# A nanobody against the acidic and hydrophobic face of a glutaredoxin

A surface that sets carboxylates beside exposed hydrophobic side chains poses a double problem: a binder has to cover the nonpolar patch while leaving the neighbouring charges paired or solvated. The target here, a glutaredoxin family protein from Actinomycetota, presented such a surface to a nanobody (VHH). Every structure and binding outcome below was computed rather than measured.

Target sequence: MRDIVLFGKPGCHLCDEARAALDEAGVERREVDITLDPRLFREYGERIPVLSVDGEVVLELMWDAEDLRTRLGSLEA

Starting nanobody: QLQLVESGGGLVQAGGSMRLSCAASRNVGDGWMGWHRQAPGKQRELVAKIRGDRTGYADSVKGRFTISRDNTKNTVYLQMNSLKVEDTAVYYCAAVPHGGPDYYWGQGTQVTVSS

Predicted starting complex, target first:
Amino acid sequence: MRDIVLFGKPGCHLCDEARAALDEAGVERREVDITLDPRLFREYGERIPVLSVDGEVVLELMWDAEDLRTRLGSLEA
Amino acid sequence: QLQLVESGGGLVQAGGSMRLSCAASRNVGDGWMGWHRQAPGKQRELVAKIRGDRTGYADSVKGRFTISRDNTKNTVYLQMNSLKVEDTAVYYCAAVPHGGPDYYWGQGTQVTVSS
Repeated sequence: MRDIVLFGKPGCHLCDEARAALDEAGVERREVDITLDPRLFREYGERIPVLSVDGEVVLELMWDAEDLRTRLGSLEA
Repeated sequence: QLQLVESGGGLVQAGGSMRLSCAASRNVGDGWMGWHRQAPGKQRELVAKIRGDRTGYADSVKGRFTISRDNTKNTVYLQMNSLKVEDTAVYYCAAVPHGGPDYYWGQGTQVTVSS
């Protein structure tokens, strides 16, 4: 129901960790490669991995599975 | 808003040690601080991060680098031991209060490891 998007790029170790945390939590999402759009790269290039929910950034740059559980739990409440 | 000032970089021989410091202009609170690095021609990558008792390290530095912080000085440290030529990079301090939406980067400090 929610529009969950992970912004990242190939070769980004933090993005790999973010994917693993999302997979472990069973979170369905769209994944967007920011290198394919110069406007996205300008906006997010120093901020990835960026997780957005319904168009709002909820986590960026440095976060882990605990942050994910806390943040998504808050959104569900 | 929040300024991050790195210090401690420079030239060191392989096998040597170096300690980086990053002072925040105000209390970061409940948030992540960390160190990233960018070598020439490579992507900026996480080195180490800390939030409370939680830490994370890149595999390439585990066992050699230690992140720590002093909350009374709003400062995070990176102790780098057993340095390798591959550790040569500009090291950037970063802070992310509460996982976002604010993020902050320092201007970076050069670390050069010579063989």

Numbering is sequential along each chain and follows no antibody scheme. All substitutions were in the binder, and each candidate was compared with the best design so far, called the parent sequence.

In the starting model, binder Trp32 lay against target Met62, Asp64 and Asp67, while binder His36, Val96 and Trp105 gathered around target Leu61. In CDR2, Arg54 formed salt bridges with an acidic cluster, target Asp64, Glu66 and Asp67, and binder Arg51 also paired with that last aspartate.

## CDR2 and CDR3 at the acidic cluster and hydrophobic loop

The predicted effect of p.Arg54Tyr with p.Gly99Lys was to reduce binding sharply relative to the starting design. Tyrosine could not replace the charge that binder Arg54 had offered the acidic cluster, and lysine added a long cation where glycine had grazed target Val58 and Leu59. No reliable binding geometry emerged, and either substitution could have been responsible.

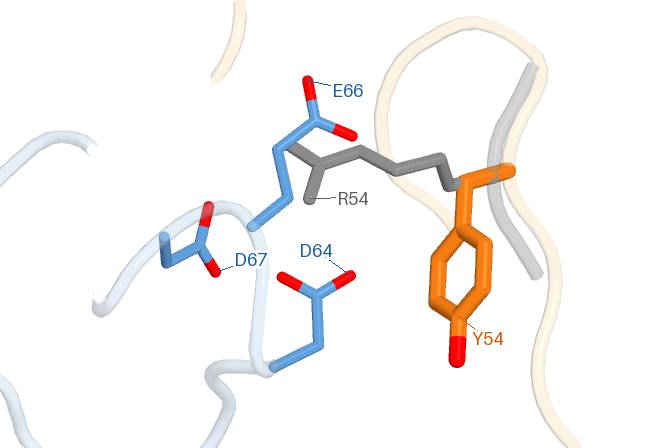
Binder p.Arg54Tyr is overlaid on the earlier pose, with the old side chain gray, the new one orange, and target Asp64, Glu66 and Asp67 blue. These views use one predicted model apiece and draw its polar contacts as dashes; the text goes by what most predictions agree on, which may be fewer bonds.

Where p.Ala94Met and p.Val96Ile were made, predicted affinity slipped. In CDR3, Ala94 had only brushed target Leu61 and Met62, while Val96 had rested on that leucine. The candidate could not be placed with confidence. Both substitutions added hydrophobic bulk, so crowding beside the target loop was a plausible cause.

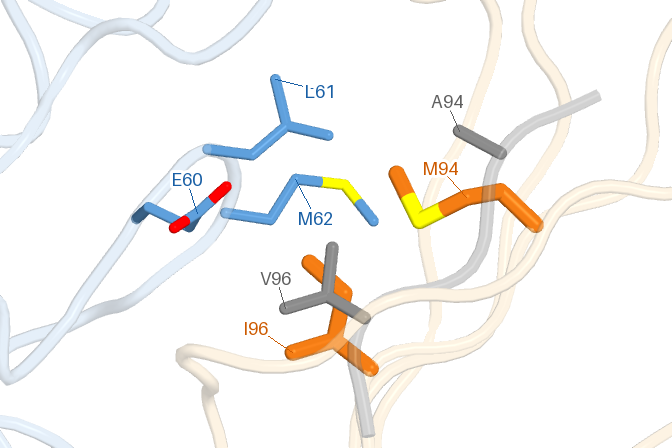
Binder p.Val96Ile and p.Ala94Met are shown with target Glu60, Leu61 and Met62.

Once p.Arg54Ser and p.Ala94Tyr were introduced, the modelled interaction weakened greatly. Serine removed a positive charge facing the acidic cluster, and tyrosine put a large ring where a methyl group had sat near target Leu61 and Met62. The resulting complex was too uncertain to distinguish lost charge pairing from crowding.

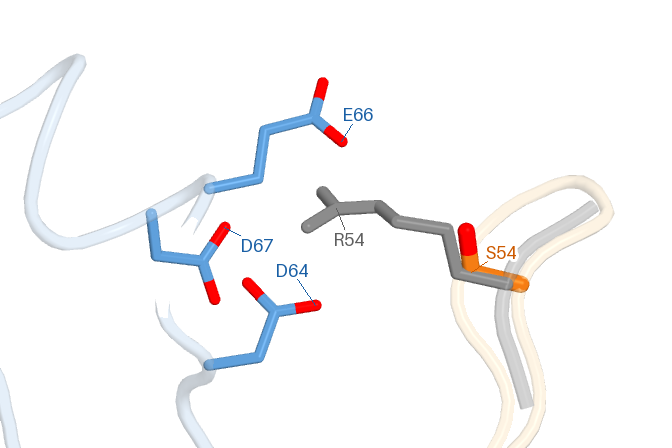
Binder p.Arg54Ser is overlaid on the earlier pose beside target Asp64, Glu66 and Asp67.

The complex formed by the binder bearing p.Gly99Leu was predicted to be tighter than with the parent sequence. The CDR3 glycine had scarcely reached target Val58 and Leu59, whereas leucine settled against target Leu59 and Asp67. The gain probably came from covering surface that glycine had left open. This candidate became the parent sequence.

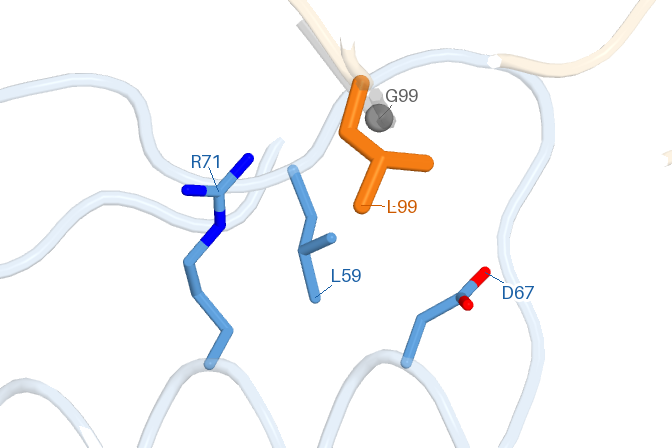
Binder p.Gly99Leu is shown with target Leu59, Asp67 and Arg71.

With p.Asp53Gly, the nanobody was expected to bind much as before. Neither residue at this CDR2 position kept a steady contact with the target, which may explain why removing a negative charge brought no clear benefit against an acidic site. The substitution was not retained.

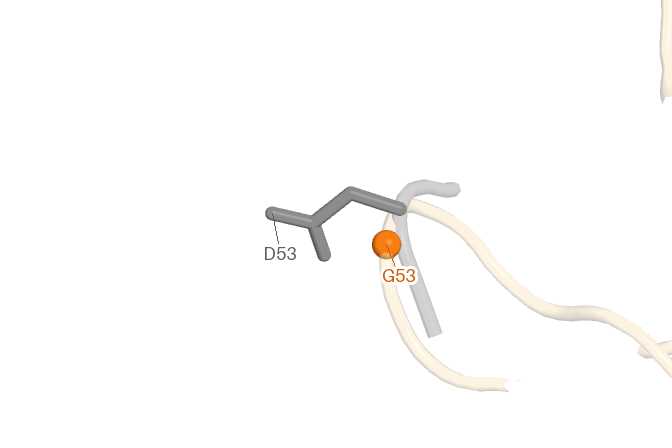
Binder p.Asp53Gly is shown with no target residue close enough to draw.

What p.Arg51Lys with p.Arg54Tyr did to predicted binding was to reduce it severely. Both arginines had paired with the acidic cluster. Lysine preserved one positive charge, but tyrosine exchanged the other for a bulky neutral ring. With no dependable model of the complex, it remained unclear whether the lysine could reach the carboxylates beside such a neighbour.

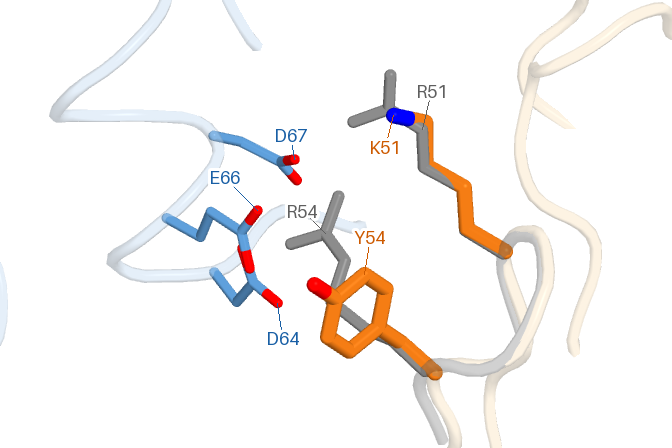
Binder p.Arg54Tyr and p.Arg51Lys are overlaid on the earlier pose beside target Asp64, Glu66 and Asp67.

## The far end of CDR3 and the CDR1 tryptophan

Where p.Arg54Asn and p.Tyr103Asp were made, computed affinity fell steeply. Binder Arg54 had paired with the acidic cluster, and binder Tyr103 had lain against target Arg47 and Glu60. The candidate lost a cation and gained an anion near target carboxylates. Poorer charge matching was a reasonable inference, although no trustworthy pose was available to confirm it.

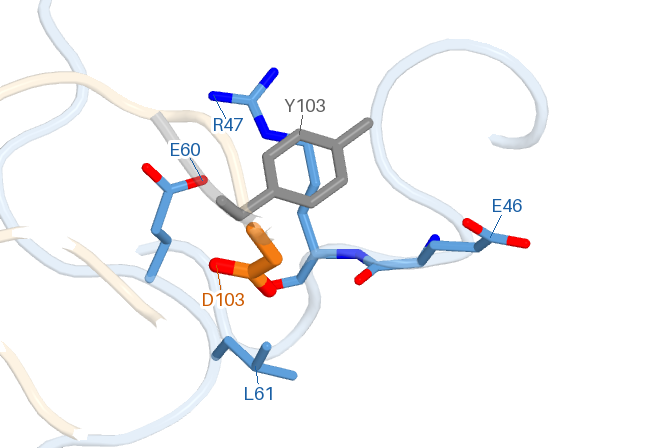
Binder p.Tyr103Asp is overlaid on the earlier pose beside target Glu46, Arg47, Glu60 and Leu61.

Once p.Arg51Glu and p.Tyr103Glu were introduced, the predicted interaction weakened drastically. The first reversed the charge that had paired with target Asp67, and the second put a carboxylate where the ring had met target Arg47 and Glu60. The binder found no convincing placement, as might follow from repulsion at either position.

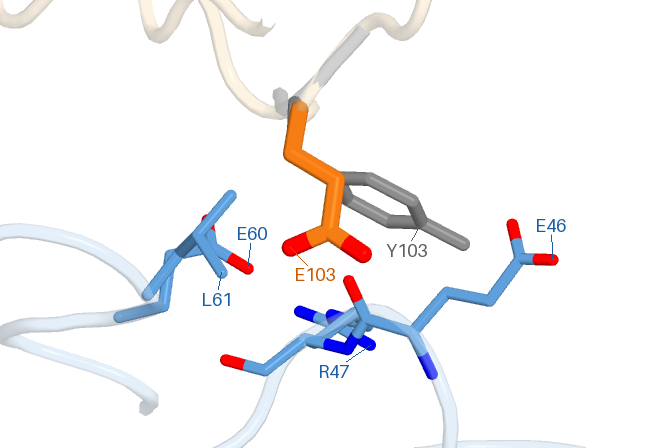
Binder p.Tyr103Glu is overlaid on the earlier pose near target Glu46, Arg47, Glu60 and Leu61.

The complex bearing p.Trp32Thr and p.Asp102Arg was predicted to be far looser than with the parent sequence. Binder Trp32 had covered target Met62, Trp63 and Asp64, with hydrogen bonds to the Met62 backbone and to Asp67. Binder Asp102 had merely skimmed target Glu60. Losing the broad indole seemed the likelier cause, but the substitutions came together and the new geometry was unresolved.

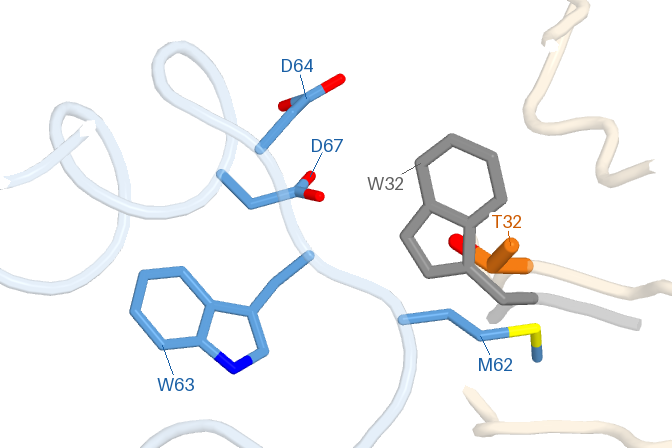
Binder p.Trp32Thr is shown with target Met62, Trp63, Asp64 and Asp67.

With p.His98Val and p.Tyr103Ser, the nanobody was expected to bind more avidly. Where tyrosine had leaned on target Arg47 and Glu60, serine made backbone and side-chain hydrogen bonds with target Glu60 and fitted against Glu60 and Leu61. A small neutral hydrogen-bond donor plausibly suited this spot, though its effect was not isolated. Binder Val96 also gained contact with target Met62.

There were apparent costs. Binder Val98 lost the backbone hydrogen bond that histidine had made with target Arg71, binder Lys49 left target Met62 and Trp63, binder Leu99 left target Leu59, and binder Asp102 approached the like charge of target Glu60. Both substitutions entered the parent sequence.

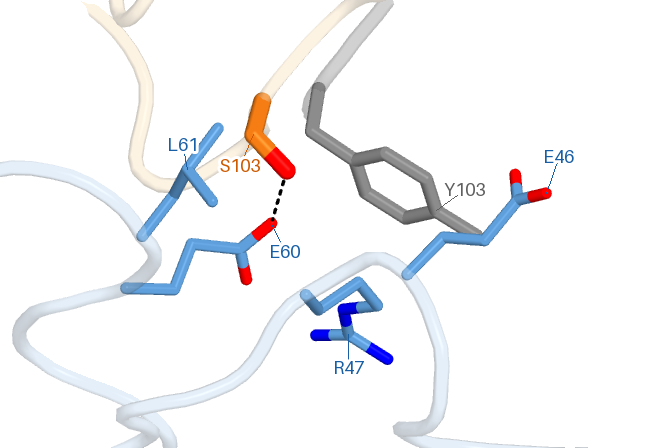
Binder p.Tyr103Ser is shown with target Glu46, Arg47, Glu60 and Leu61.

The effect of p.Trp32Ile alone was to reduce predicted binding greatly. Tryptophan had spread over target Met62 and Asp64 and hydrogen-bonded to target Asp67; with isoleucine, no credible complex formed. Hydrophobicity by itself appeared insufficient, since isoleucine offers neither a flat ring nor a side-chain hydrogen-bond donor.

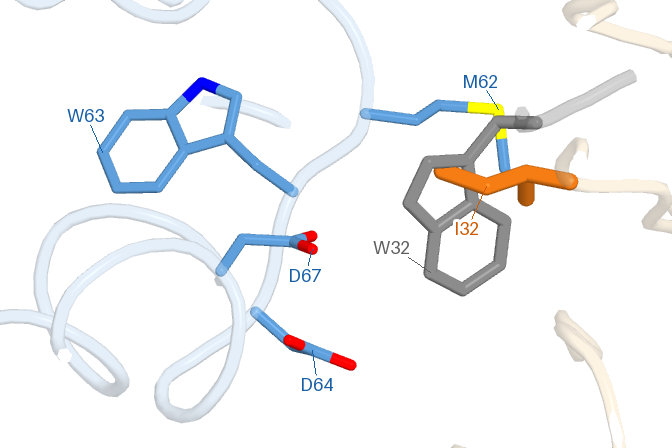
Binder p.Trp32Ile is shown with target Met62, Trp63, Asp64 and Asp67.

## The CDR3 base around target Glu60, Leu61 and Met62

Where p.Ala94Val and p.Val96Ile were made, modelled affinity declined. Binder Val94 and Lys49 gained packing against target Met62, but binder Ile96 kept only that methionine and lost target Leu61. Binder Trp105 also lost its hydrogen bond to the backbone of target Glu46. Even modest extra bulk seemed to shift the fit.

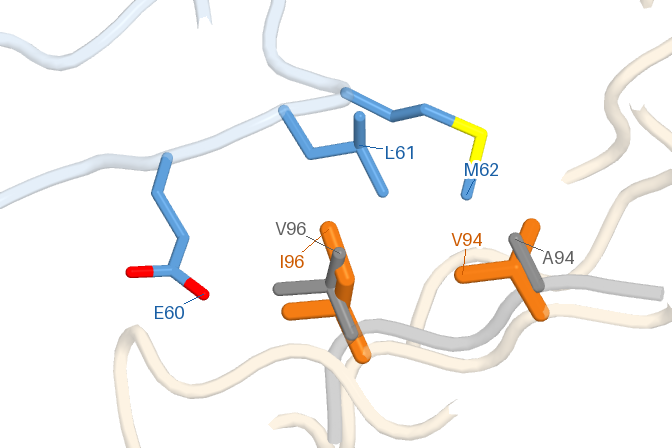
Binder p.Val96Ile and p.Ala94Val are shown with target Glu60, Leu61 and Met62.

Once p.Ala95Val and p.Ser103Gly were introduced, the computed interaction weakened sharply. Binder residue 95 stayed at the fringe of target Met62. Glycine kept the backbone hydrogen bond with target Glu60 but gave up serine's side-chain bond and its packing against target Glu60 and Leu61. That suggested a role for the serine side chain, although an internal effect of the valine could not be excluded.

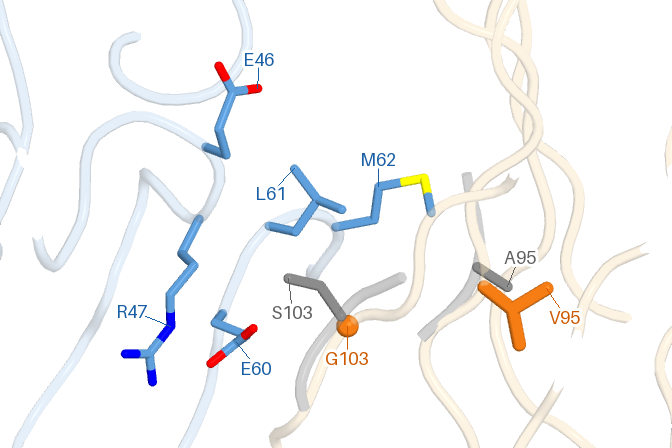
Binder p.Ser103Gly and p.Ala95Val are shown with target Glu46, Arg47, Glu60, Leu61 and Met62.

The complex carrying p.Arg54Gly and p.Ser103Asn was predicted to be much looser than with the parent sequence. Glycine lost the hold on the acidic cluster. Binder Arg51 picked up target Asp64, but nothing replaced the salt bridge to target Glu66. Asparagine still hydrogen-bonded to target Glu60 and touched target Leu61, yet lacked serine's backbone bond and packing with the glutamate. Either loss could have mattered.

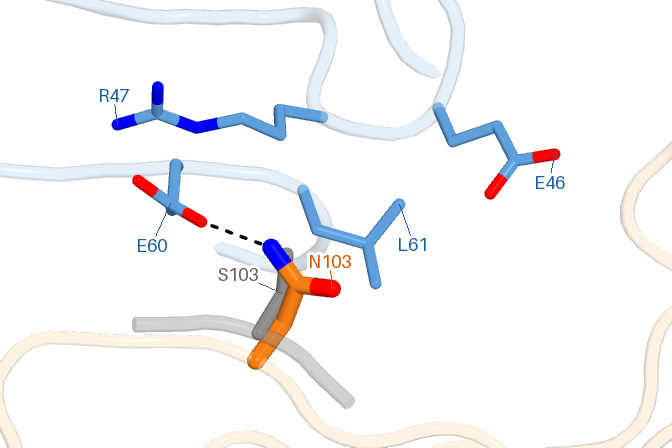
Binder p.Ser103Asn is shown with target Glu46, Arg47, Glu60 and Leu61.

With p.Trp32Tyr and p.Val96Arg, the nanobody was expected to bind far less avidly. Tyrosine covered target Met62, Trp63 and Asp64, hydrogen-bonding to Asp64 instead of Asp67. Arginine gained a salt bridge to target Asp67 and a hydrogen bond to the target Met62 backbone, but abandoned valine's packing against target Leu61 and Met62 and came close to target Arg71. The new polar contacts may not have repaid the lost nonpolar fit and added repulsion.

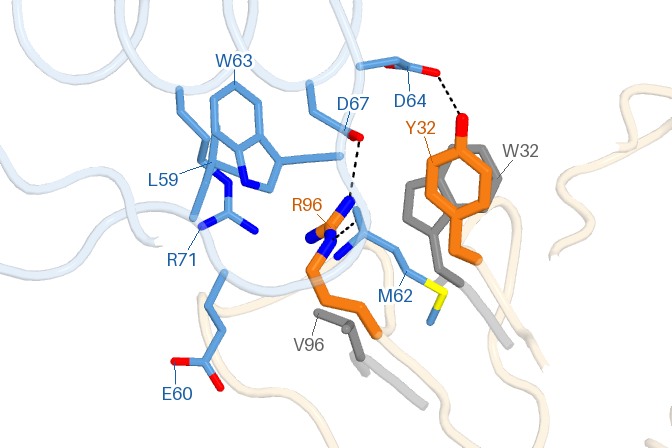
Binder p.Val96Arg and p.Trp32Tyr are shown with target residues including Met62, Asp64, Asp67 and Arg71.

## The CDR2 charges and the surroundings of CDR1

What p.Arg51Lys with p.Arg54Ser did to predicted binding was to improve it. Binder Arg51 had paired only with target Asp67, whereas lysine reached target Asp64, Glu66 and Asp67. It thereby took over the partners of binder Arg54, whose serine replacement made no lasting contact.

Each substitution had earlier appeared in a much poorer candidate, with a different companion and parent sequence. One well-placed cation apparently sufficed here, perhaps because a small neighbour left it room. Both substitutions were carried forward.

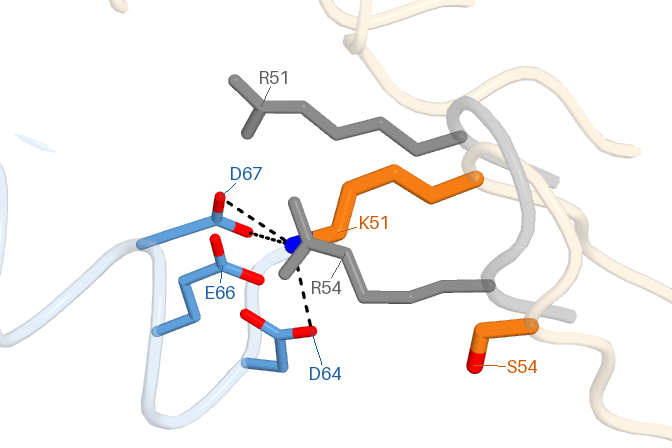
Binder p.Arg51Lys and p.Arg54Ser are shown with target Asp64, Glu66 and Asp67.

Where p.Trp32Ile and p.Met33Trp were made, predicted affinity dropped steeply. The indole that had met target Met62, Asp64 and Asp67 was gone, and the binding geometry became uncertain. Isoleucine had already been damaging alone. A tryptophan one position along, where methionine had hardly reached target Met62, did not rescue it.

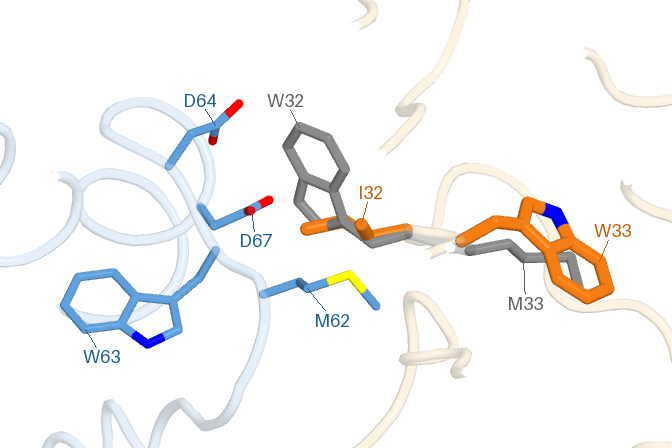
Binder p.Trp32Ile and p.Met33Trp are overlaid on the earlier pose beside target Met62, Trp63, Asp64 and Asp67.

Once p.Asp30Leu and p.Val96Ala were introduced, the modelled interaction weakened greatly. Alanine retained valine's contact with target Met62 but no longer reached target Leu61, possibly leaving a gap over the hydrophobic patch. Binder residue 30 had no persistent target contact before or after, so the contacts could not explain any part it played.

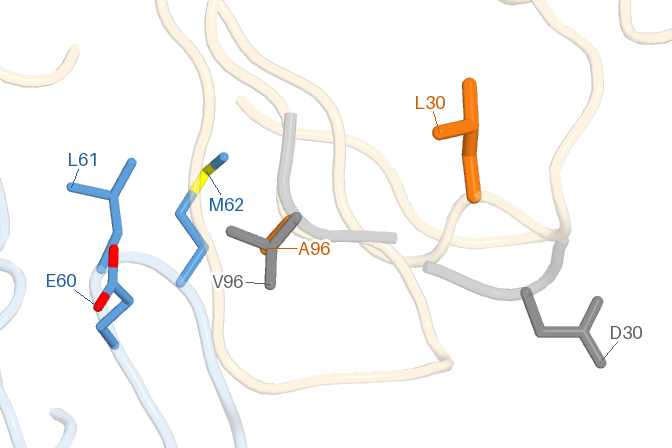
Binder p.Val96Ala and p.Asp30Leu are shown with target Glu60, Leu61 and Met62.

The complex bearing p.Met33Trp and p.Ala94Trp was predicted to be far looser than with the parent sequence. Both original residues had lightly touched target Met62, and the alanine had also grazed target Leu61. The large indoles may have crowded the interface or disturbed the nanobody's own packing, but no reliable pose showed which.

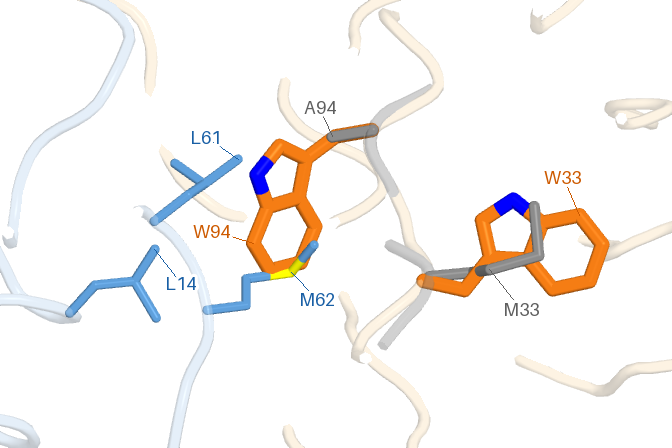
Binder p.Ala94Trp and p.Met33Trp are overlaid on the earlier pose beside target Leu14, Leu61 and Met62.

## The whole interface

The best design combined p.Arg51Lys, p.Arg54Ser, p.His98Val, p.Gly99Leu and p.Tyr103Ser. Its interface was modelled with confidence, and it was predicted to bind far better than the starting nanobody.

Final nanobody: QLQLVESGGGLVQAGGSMRLSCAASRNVGDGWMGWHRQAPGKQRELVAKIKGDSTGYADSVKGRFTISRDNTKNTVYLQMNSLKVEDTAVYYCAAVPVLGPDSYWGQGTQVTVSS

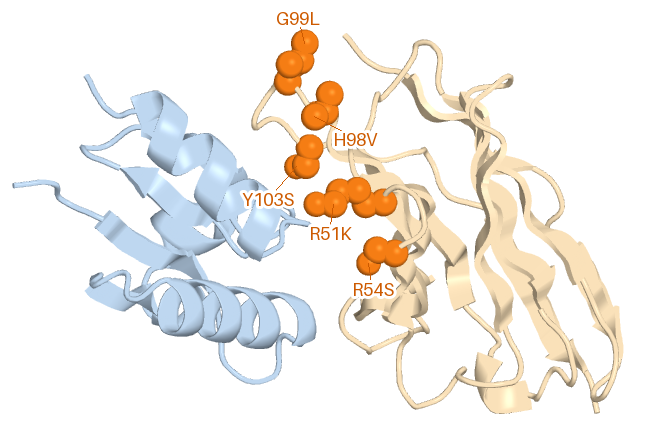
The final complex is shown with the target pale blue, the binder pale orange, and side chains that differ from the start as orange spheres.

Over target Leu61 and Met62, the predictions favored a closely sized cover: tryptophan at binder position 32, which also hydrogen-bonded to target Asp67, valine at 96 and a small alanine at 94. Leucine was preferred to glycine at binder position 99, although it was not among the main contacts of the final model.

At the acidic cluster, they favored a cation reaching target Asp64, Glu66 and Asp67 together, best supplied by binder Lys51 alongside Ser54. Beside target Glu60, they favored a small neutral hydrogen-bond donor, binder Ser103, which arrived with Val98.

Positions that were never varied completed the modelled interface. Binder Trp105 engaged target Leu61 and the Glu46 backbone, binder Pro101 covered target Val57 and Val58, and binder Leu46 and Lys49 met target Leu14. That lysine also paired with target Glu17, and binder Gln43 hydrogen-bonded to target Lys9.

The predictions disfavored replacing binder Trp32, enlarging Met33 or Ala94, resizing or charging Val96, placing carboxylates at positions 51 or 103, and removing Arg54 without another cation taking over its partners. Of these cautions, only the one for Trp32 rested on an isolated substitution; the others were inferred from pairs.